The target is an ABM domain-containing protein from the Terrabacteria group.

Target sequence: MRRMIARVWRGWASAEKADDYQRHYESDVAEHLRQVPGFRGARLLRRQDGDEVTFTSVTFFASMDDVRGFAGDDPEQAVLEDGARRALTRWEDRVAHHEVAVDLLL

Starting nanobody, numbered sequentially along the chain: DVQLVESGGGLVQPGGSLRLSCAASGFTFSDYTMGWFRQAPGKEREFIGAIRRNGDFTYYADSEQGRFTISRDNSKNTLYLQMNSLRPEDTAVYYCAKNKDWGGPFVFLFYYAYWGQGTLVTVSS

Every structure and binding effect described here is a computational prediction, not a measurement.

The first variant is R52N/W102K/F106L. In the starting binder, R52 in CDR2 forms a salt bridge with target D73, which W102 in CDR3 only grazes. F106, also in CDR3, rests on target G69 and G72 and shares a backbone hydrogen bond with G69. The predicted change in binding is a large increase, and this variant becomes the current lead. N52 just brushes target R68 and D73, K102 stays peripheral, and L106 keeps both interactions with G69 but leaves G72. These contacts do not explain the gain, and no single mutation can take the credit.

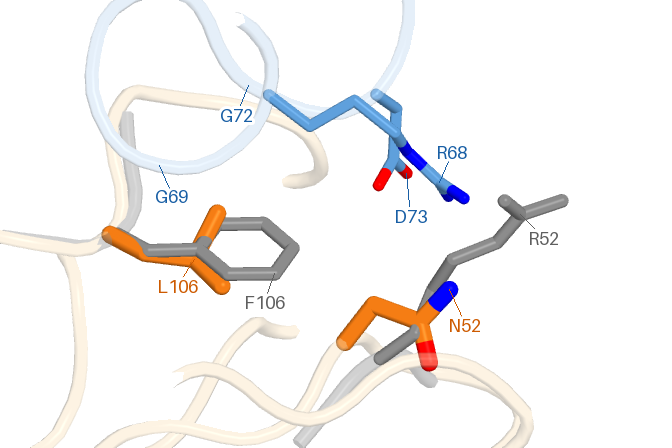
F106L and R52N near target R68, G69, G72 and D73, with old side chains gray, new ones orange and target residues blue. The close-ups each come from a single predicted structure, whose polar contacts are dashed; a bond that most other predictions lack is treated as absent in the text.

F57Y adds a hydroxyl to a CDR2 ring that lies against D65 and R68 on a target helix. The binder with F57Y is expected to bind far less avidly than the current lead. It cannot be placed reliably on the target. One possibility is that the site accommodates a plain phenyl ring better than a longer one with a polar tip.

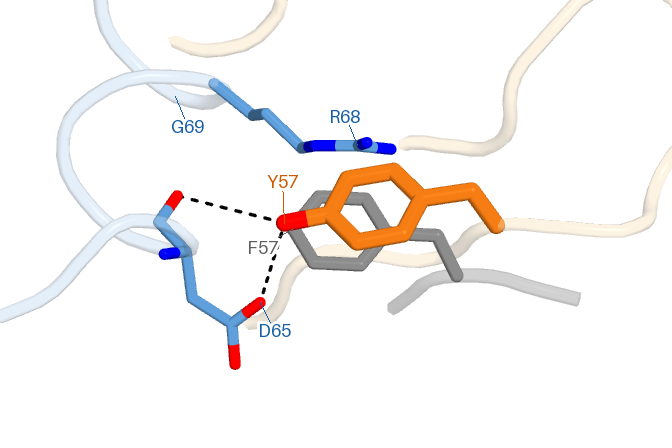
F57Y beside target D65, R68 and G69.

F57W puts a larger aromatic group in place of the same phenylalanine, which contacts target D65 and R68. In the modelled complex, this is a strongly affinity-reducing change. W57 keeps both contacts and adds a hydrogen bond to D65. Elsewhere, however, binder Y59 loses a hydrogen bond to the target G38 backbone, while P105 and V107 lose their packing against target F70 and Q35. The indole may fit only by shifting the rest of the binder.

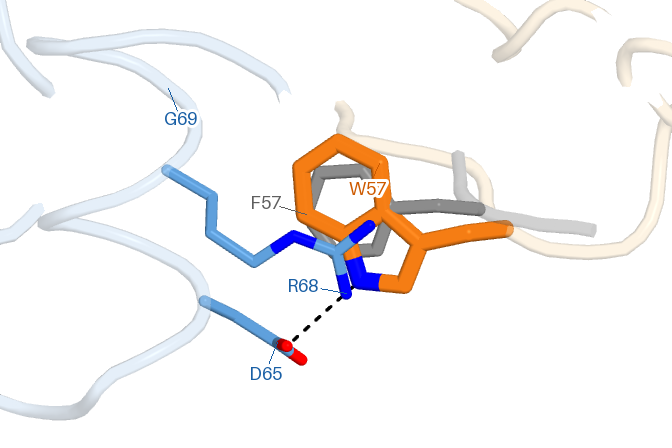
F57W beside target D65, R68 and G69.

F57R/V107P/F110S alters three contact residues. Binder F57 meets target D65 and R68, V107 touches Q35 and G69 and bonds to the G69 backbone, and F110 leans on H32. The computed effect on binding is a large decrease, and no dependable pose emerges. Proline has no backbone NH and could distort CDR3, but its effect cannot be separated from the loss of two aromatic rings.

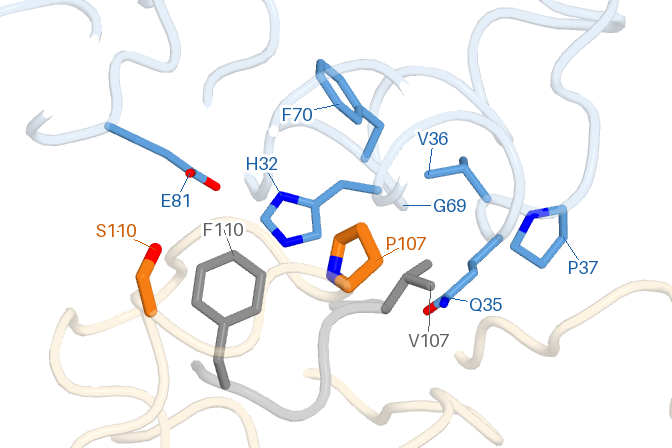
V107P and F110S among target H32, Q35, V36, G69 and F70.

N52I places a branched hydrocarbon where the binder's asparagine only skims target R68 and D73. This binder is predicted to bind about as avidly as the current lead, which keeps N52. I52 packs against target D73 and binder L106 reaches target G72, but P105 loses contact with target F70. The gains and the loss may roughly cancel.

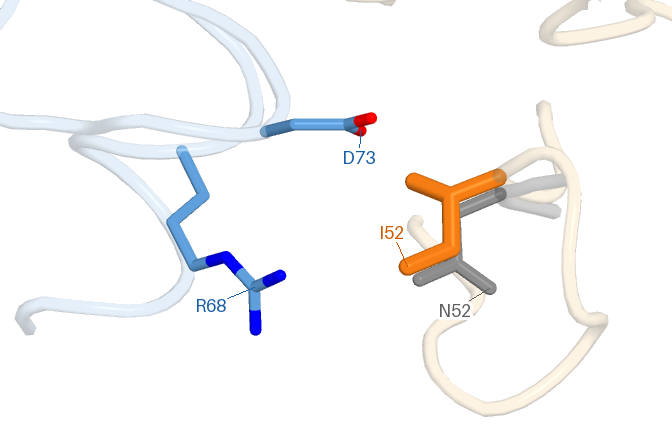
N52I near target R68 and D73.

F57Q/V107W/F108W removes the ring facing target D65 and R68 and enlarges two CDR3 residues. Of these, V107 contacts target Q35 and G69, while F108 sits among H32, V36 and F70. The variant is predicted to reduce affinity sharply. Its placement is uncertain, so the cause is too, although two adjacent tryptophans could well crowd this surface.

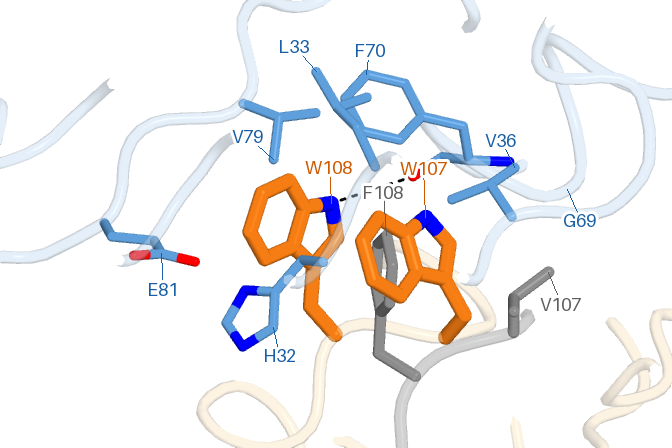
V107W and F108W with target H32, L33, V36, G69 and F70.

F57E/Y111W puts an acid where binder F57 meets target D65 and R68, and enlarges Y111, a CDR3 residue that scarcely reaches target V79. Predicted binding falls steeply, and the complex has no well-defined arrangement. Glutamate might pair with R68 in principle, but it would also bring negative charge near D65 and give up the ring's flat packing surface.

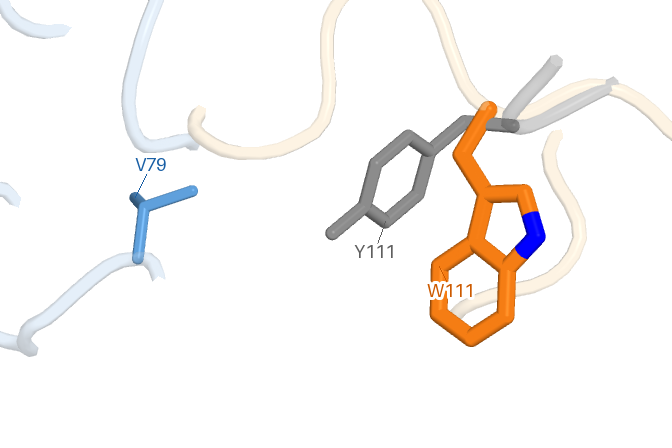
Y111W near target V79, with the variant laid onto the earlier design's pose.

F57R now appears alone, replacing the ring against target D65 and R68 with a flexible, positive side chain. The binder is expected to hold the target far less avidly than the current lead. No reliable pose is found. Arginine may face the mirror image of glutamate's problem, attracted by D65 but repelled by R68. This mutation is thus damaging even without V107P and F110S.

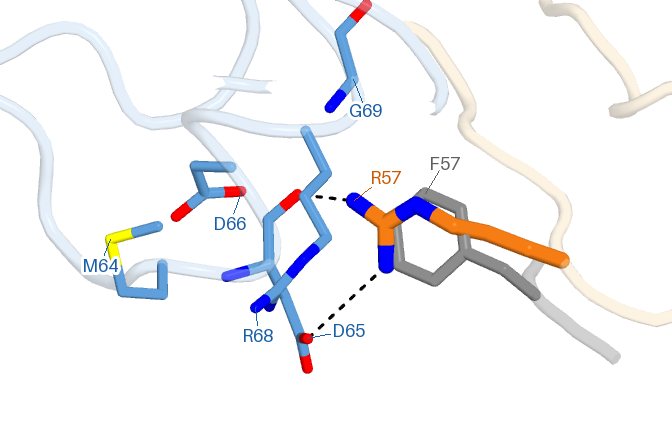
F57R beside target M64, D65, D66, R68 and G69.

N52D/F108D introduces two acids, one where binder N52 lightly touches target R68 and D73, and one where F108 nestles against H32, V36 and F70. In the computed complex, the pair is strongly affinity-reducing. D52 gains a salt bridge to target R68 but sits near the like-charged D73. D108 retains only the H32 packing and approaches target E81, another acid, while binder Y59, P105 and F110 also lose contacts. Repulsion and lost hydrophobic packing probably outweigh the new salt bridge.

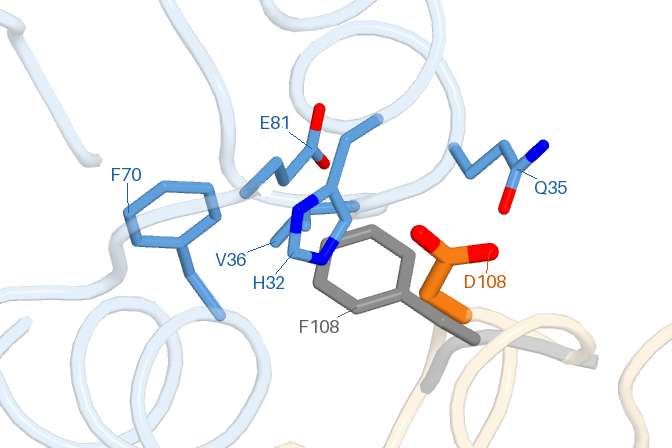
F108D among target H32, Q35, V36, F70 and E81.

R53N/G104L/F110Y changes the CDR2 arginine that forms a salt bridge with target D73, a CDR3 glycine that grazes A71 and G72, and the ring resting on H32. The predicted change in binding is a decrease. N53 gives up the salt bridge, L104 adds no real packing, and Y110 leaves H32 for a faint contact with target D82. Binder N52 picks up a hydrogen bond to D73, but G103 loses its backbone bond to that residue. A poorer grip on D73 is one plausible cause.

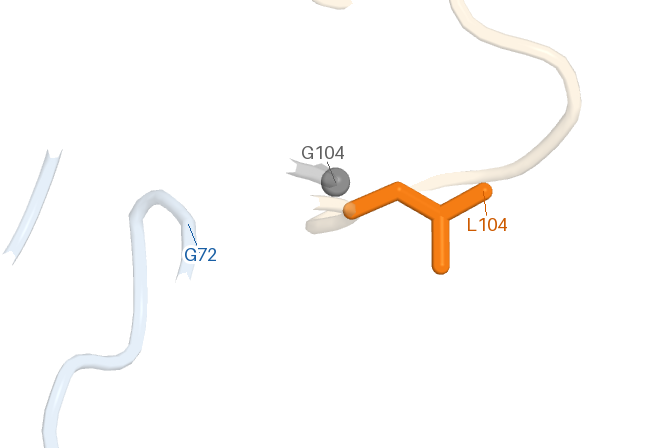
G104L next to target G72.

N52E/P105L replaces the binder asparagine at the fringe of target R68 and D73, together with the CDR3 proline seated on F70 and A71. This binder is predicted to bind much less avidly than the current lead. Its new contacts cannot be assigned with confidence. Losing proline may loosen the loop, and E52 could be repelled by target D73.

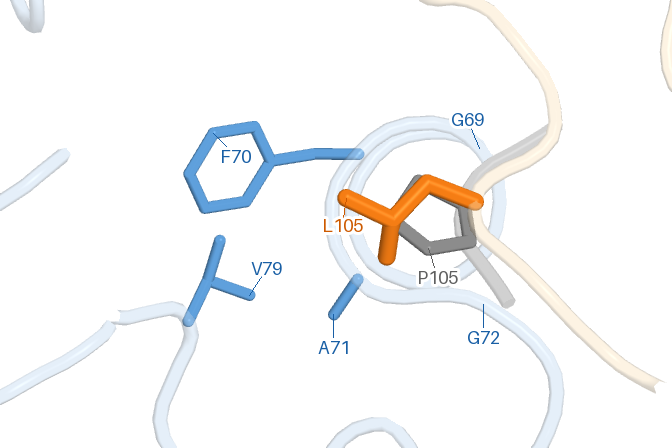
P105L with target G69, F70, A71, G72 and V79.

F57Y/F108L/F110M exchanges three binder phenylalanines: F57 on target D65 and R68, F108 on H32, V36 and F70, and F110 on H32. The combination is computed to be strongly affinity-reducing and yields no trustworthy pose. Since F57Y fares very poorly alone, the result says little about the other two mutations.

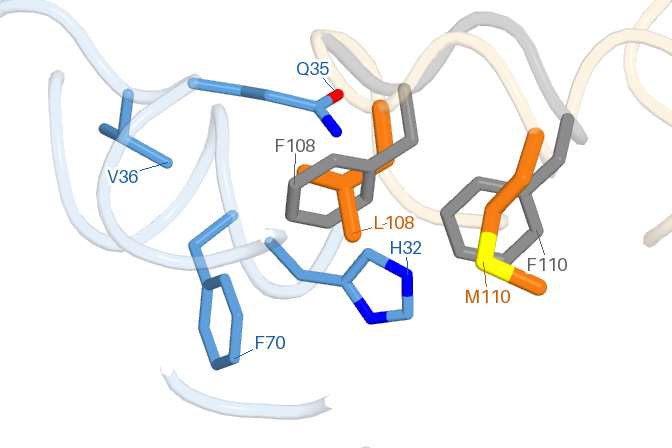
F108L and F110M near target H32, Q35, V36 and F70.

F110T swaps the binder ring lying on target H32 for a small polar side chain. Predicted binding increases, and the mutation joins the current lead. T110 itself hardly touches H32, but its neighbours gain contacts. Binder P105 packs against target V79, L106 reaches G72, and L109 makes a backbone hydrogen bond to Q35, although F108 loses target V36. Removing the bulky ring seems to let CDR3 settle differently.

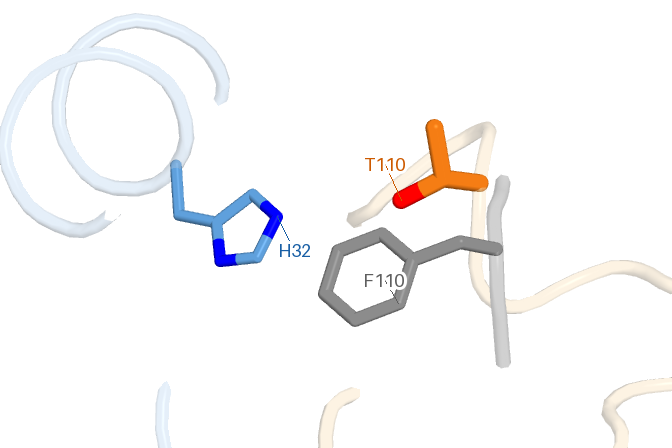
F110T beside target H32.

L106I moves the branch point of a binder residue that covers target G69 and G72 and bonds to the G69 backbone. The binder with L106I is expected to bind far less avidly than the current lead. I106 keeps both G69 interactions but loses G72, and binder P105 leaves target F70 as F108 regains V36. Branching next to the backbone may strain the loop, though such modest contact changes hardly explain so large a drop.

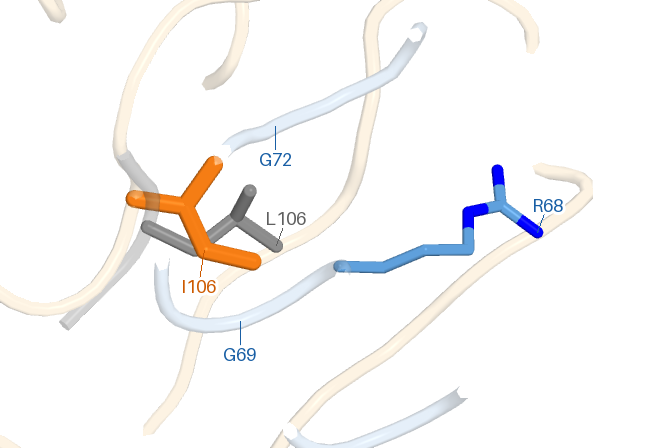
L106I near target R68, G69 and G72.

Y59I/Y111D removes two binder tyrosines. Y59 in CDR2 spans target P37, D65, D66 and G69 and hydrogen-bonds to D66, while Y111 now hydrogen-bonds to target E81. In the modelled complex, the variant is affinity-reducing. I59 makes only glancing contacts, and D111 has no stable partner. Framework residues F47 and D62 gain contacts around target P37, G38 and R40, but the CDR3 contacts that came with F110T disappear. Neither replacement appears to reproduce tyrosine's reach or hydrogen bonding.

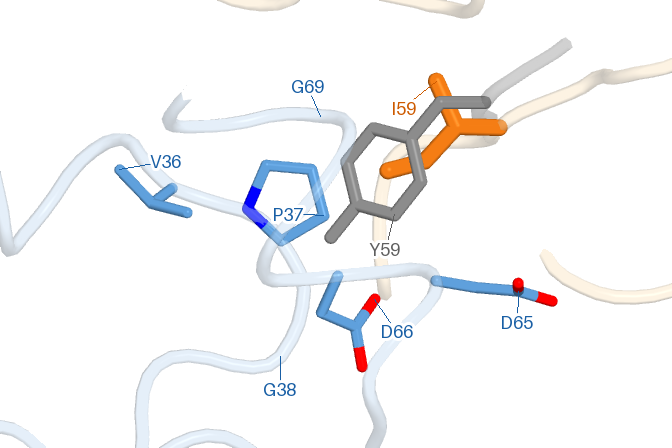
Y59I among target P37, G38, D65, D66 and G69.

F57S/P105V/F108S replaces binder F57 on target D65 and R68, P105 on F70 and V79, and F108 on H32 and F70. The computed change in binding is a large decrease, with no convincing pose. Two serines probably offer too little nonpolar surface, and valine cannot constrain the backbone as proline does.

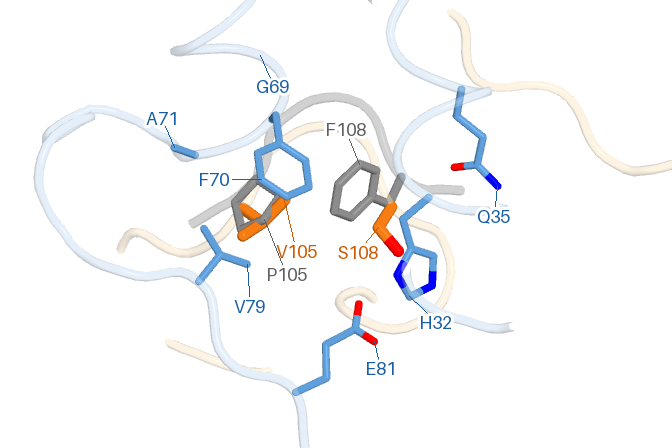
P105V and F108S with target H32, Q35, F70, A71 and V79.

D56N/T110D changes two lightly engaged binder residues: D56 in CDR2 grazes target R68, and T110 grazes H32. This binder is predicted to bind more avidly than the current lead, and both mutations are carried forward. N56 remains marginal, whereas D110 packs against H32 and hydrogen-bonds to it. A short carboxylate is a good partner for histidine and may explain the gain, but removing the charge at position 56 could also contribute.

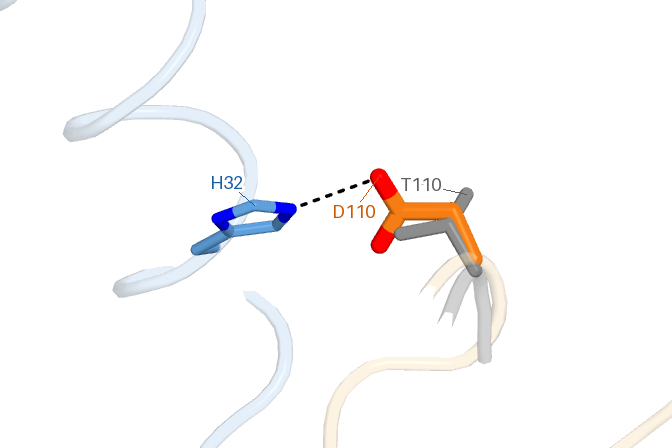
T110D beside target H32.

N52M/F57Y/D110E lengthens three binder side chains: N52 at the edge of target R68 and D73, F57 against D65 and R68, and D110 bonded to H32. The variant is predicted to lower affinity greatly. M52 packs against target D73, Y57 adds a bond to the D65 backbone, and E110 keeps H32 but nears the like-charged E81. Binder Y59 loses its bond to target G38, and P105 loses F70 and V79. As with F57W, a new hydrogen bond at position 57 accompanies losses elsewhere, and charge repulsion may add to the cost.

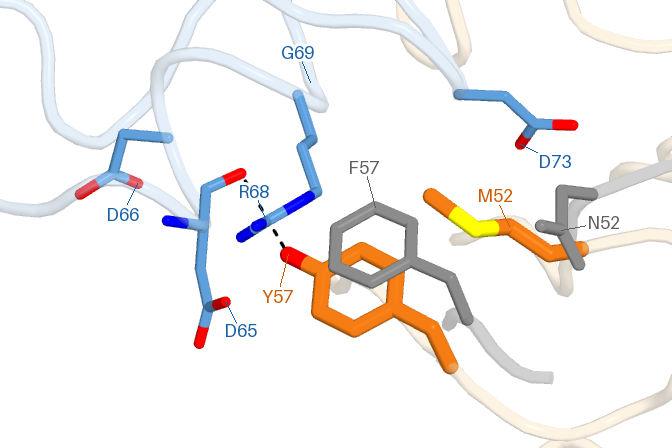
F57Y and N52M near target D65, D66, R68, G69 and D73.

G103E/G104K/F108L gives side chains to two CDR3 glycines and shrinks a phenylalanine. Binder G103 shares a backbone hydrogen bond with target D73, G104 skims A71 and G72, and F108 contacts H32 and F70. Predicted binding shows a large decrease. E103 loses the D73 bond, K104 contributes little contact, and L108 trades target F70 for Q35. Binder D110 also stops packing against H32, and Y111 loses its bond to E81. The glycines may permit a turn that larger residues disfavor, though F108L could share the blame.

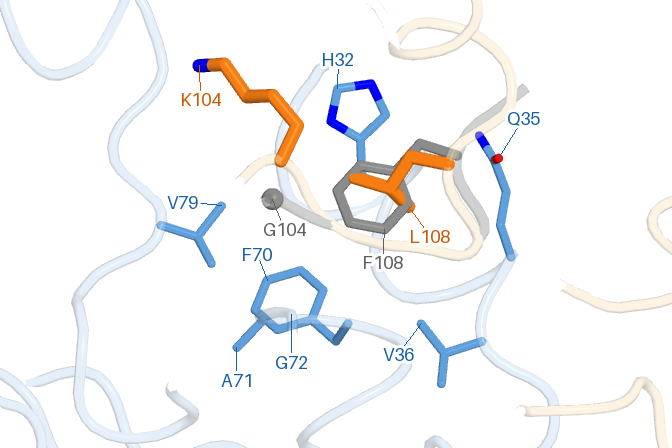
F108L and G104K among target H32, Q35, F70, A71 and G72.

The best design overall carries R52N/D56N/W102K/F106L/F110D. It is predicted to bind far better than the starting nanobody, and its interface is modelled with confidence.

Final sequence: DVQLVESGGGLVQPGGSLRLSCAASGFTFSDYTMGWFRQAPGKEREFIGAINRNGNFTYYADSEQGRFTISRDNSKNTLYLQMNSLRPEDTAVYYCAKNKDKGGPLVFLDYYAYWGQGTLVTVSS

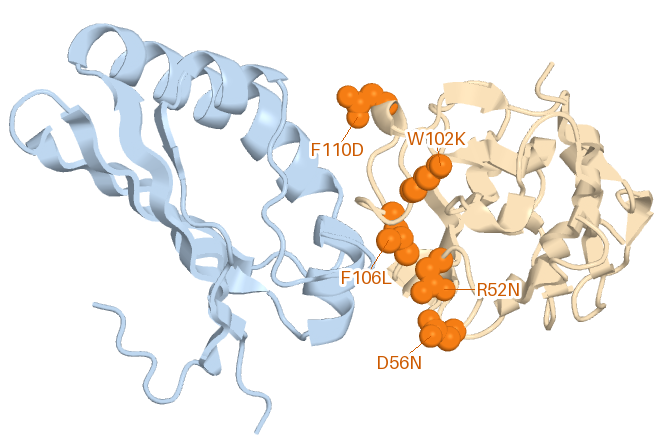
The whole final complex, with the target pale blue, the binder pale orange and side chains that differ from the start as orange spheres.

Against this target, the predictions favor a binder that lays two CDR2 aromatic rings on the helix around target D65 to G69. Phenylalanine at binder position 57 is the clearest preference, since tyrosine, tryptophan and arginine each fare far worse alone. Y59 adds broad packing and hydrogen bonds to target G38 and D66, and R53 supplies a positive charge for D73, although both were changed only alongside other residues. Position 52 accepts neutral asparagine or isoleucine.

In CDR3, the favored pattern keeps glycines at 103 and 104, followed by nonpolar P105, L106, V107 and F108 over target H32, Q35, G69, F70, G72 and V79. Backbone hydrogen bonds tie the loop to target Q35, G69 and D73, and binder Y111 bonds to E81. Position 110 does best with a small polar side chain facing target H32, either threonine or, together with N56, aspartate.

The predictions argue against replacing binder F57 or putting isoleucine at 106. More tentatively, they disfavor enlarging the loop glycines, replacing P105 or F108, and bringing acids close to target D73 or E81. They also favor judging a mutation by the whole interface, because a new hydrogen bond or salt bridge often comes with lost contacts elsewhere.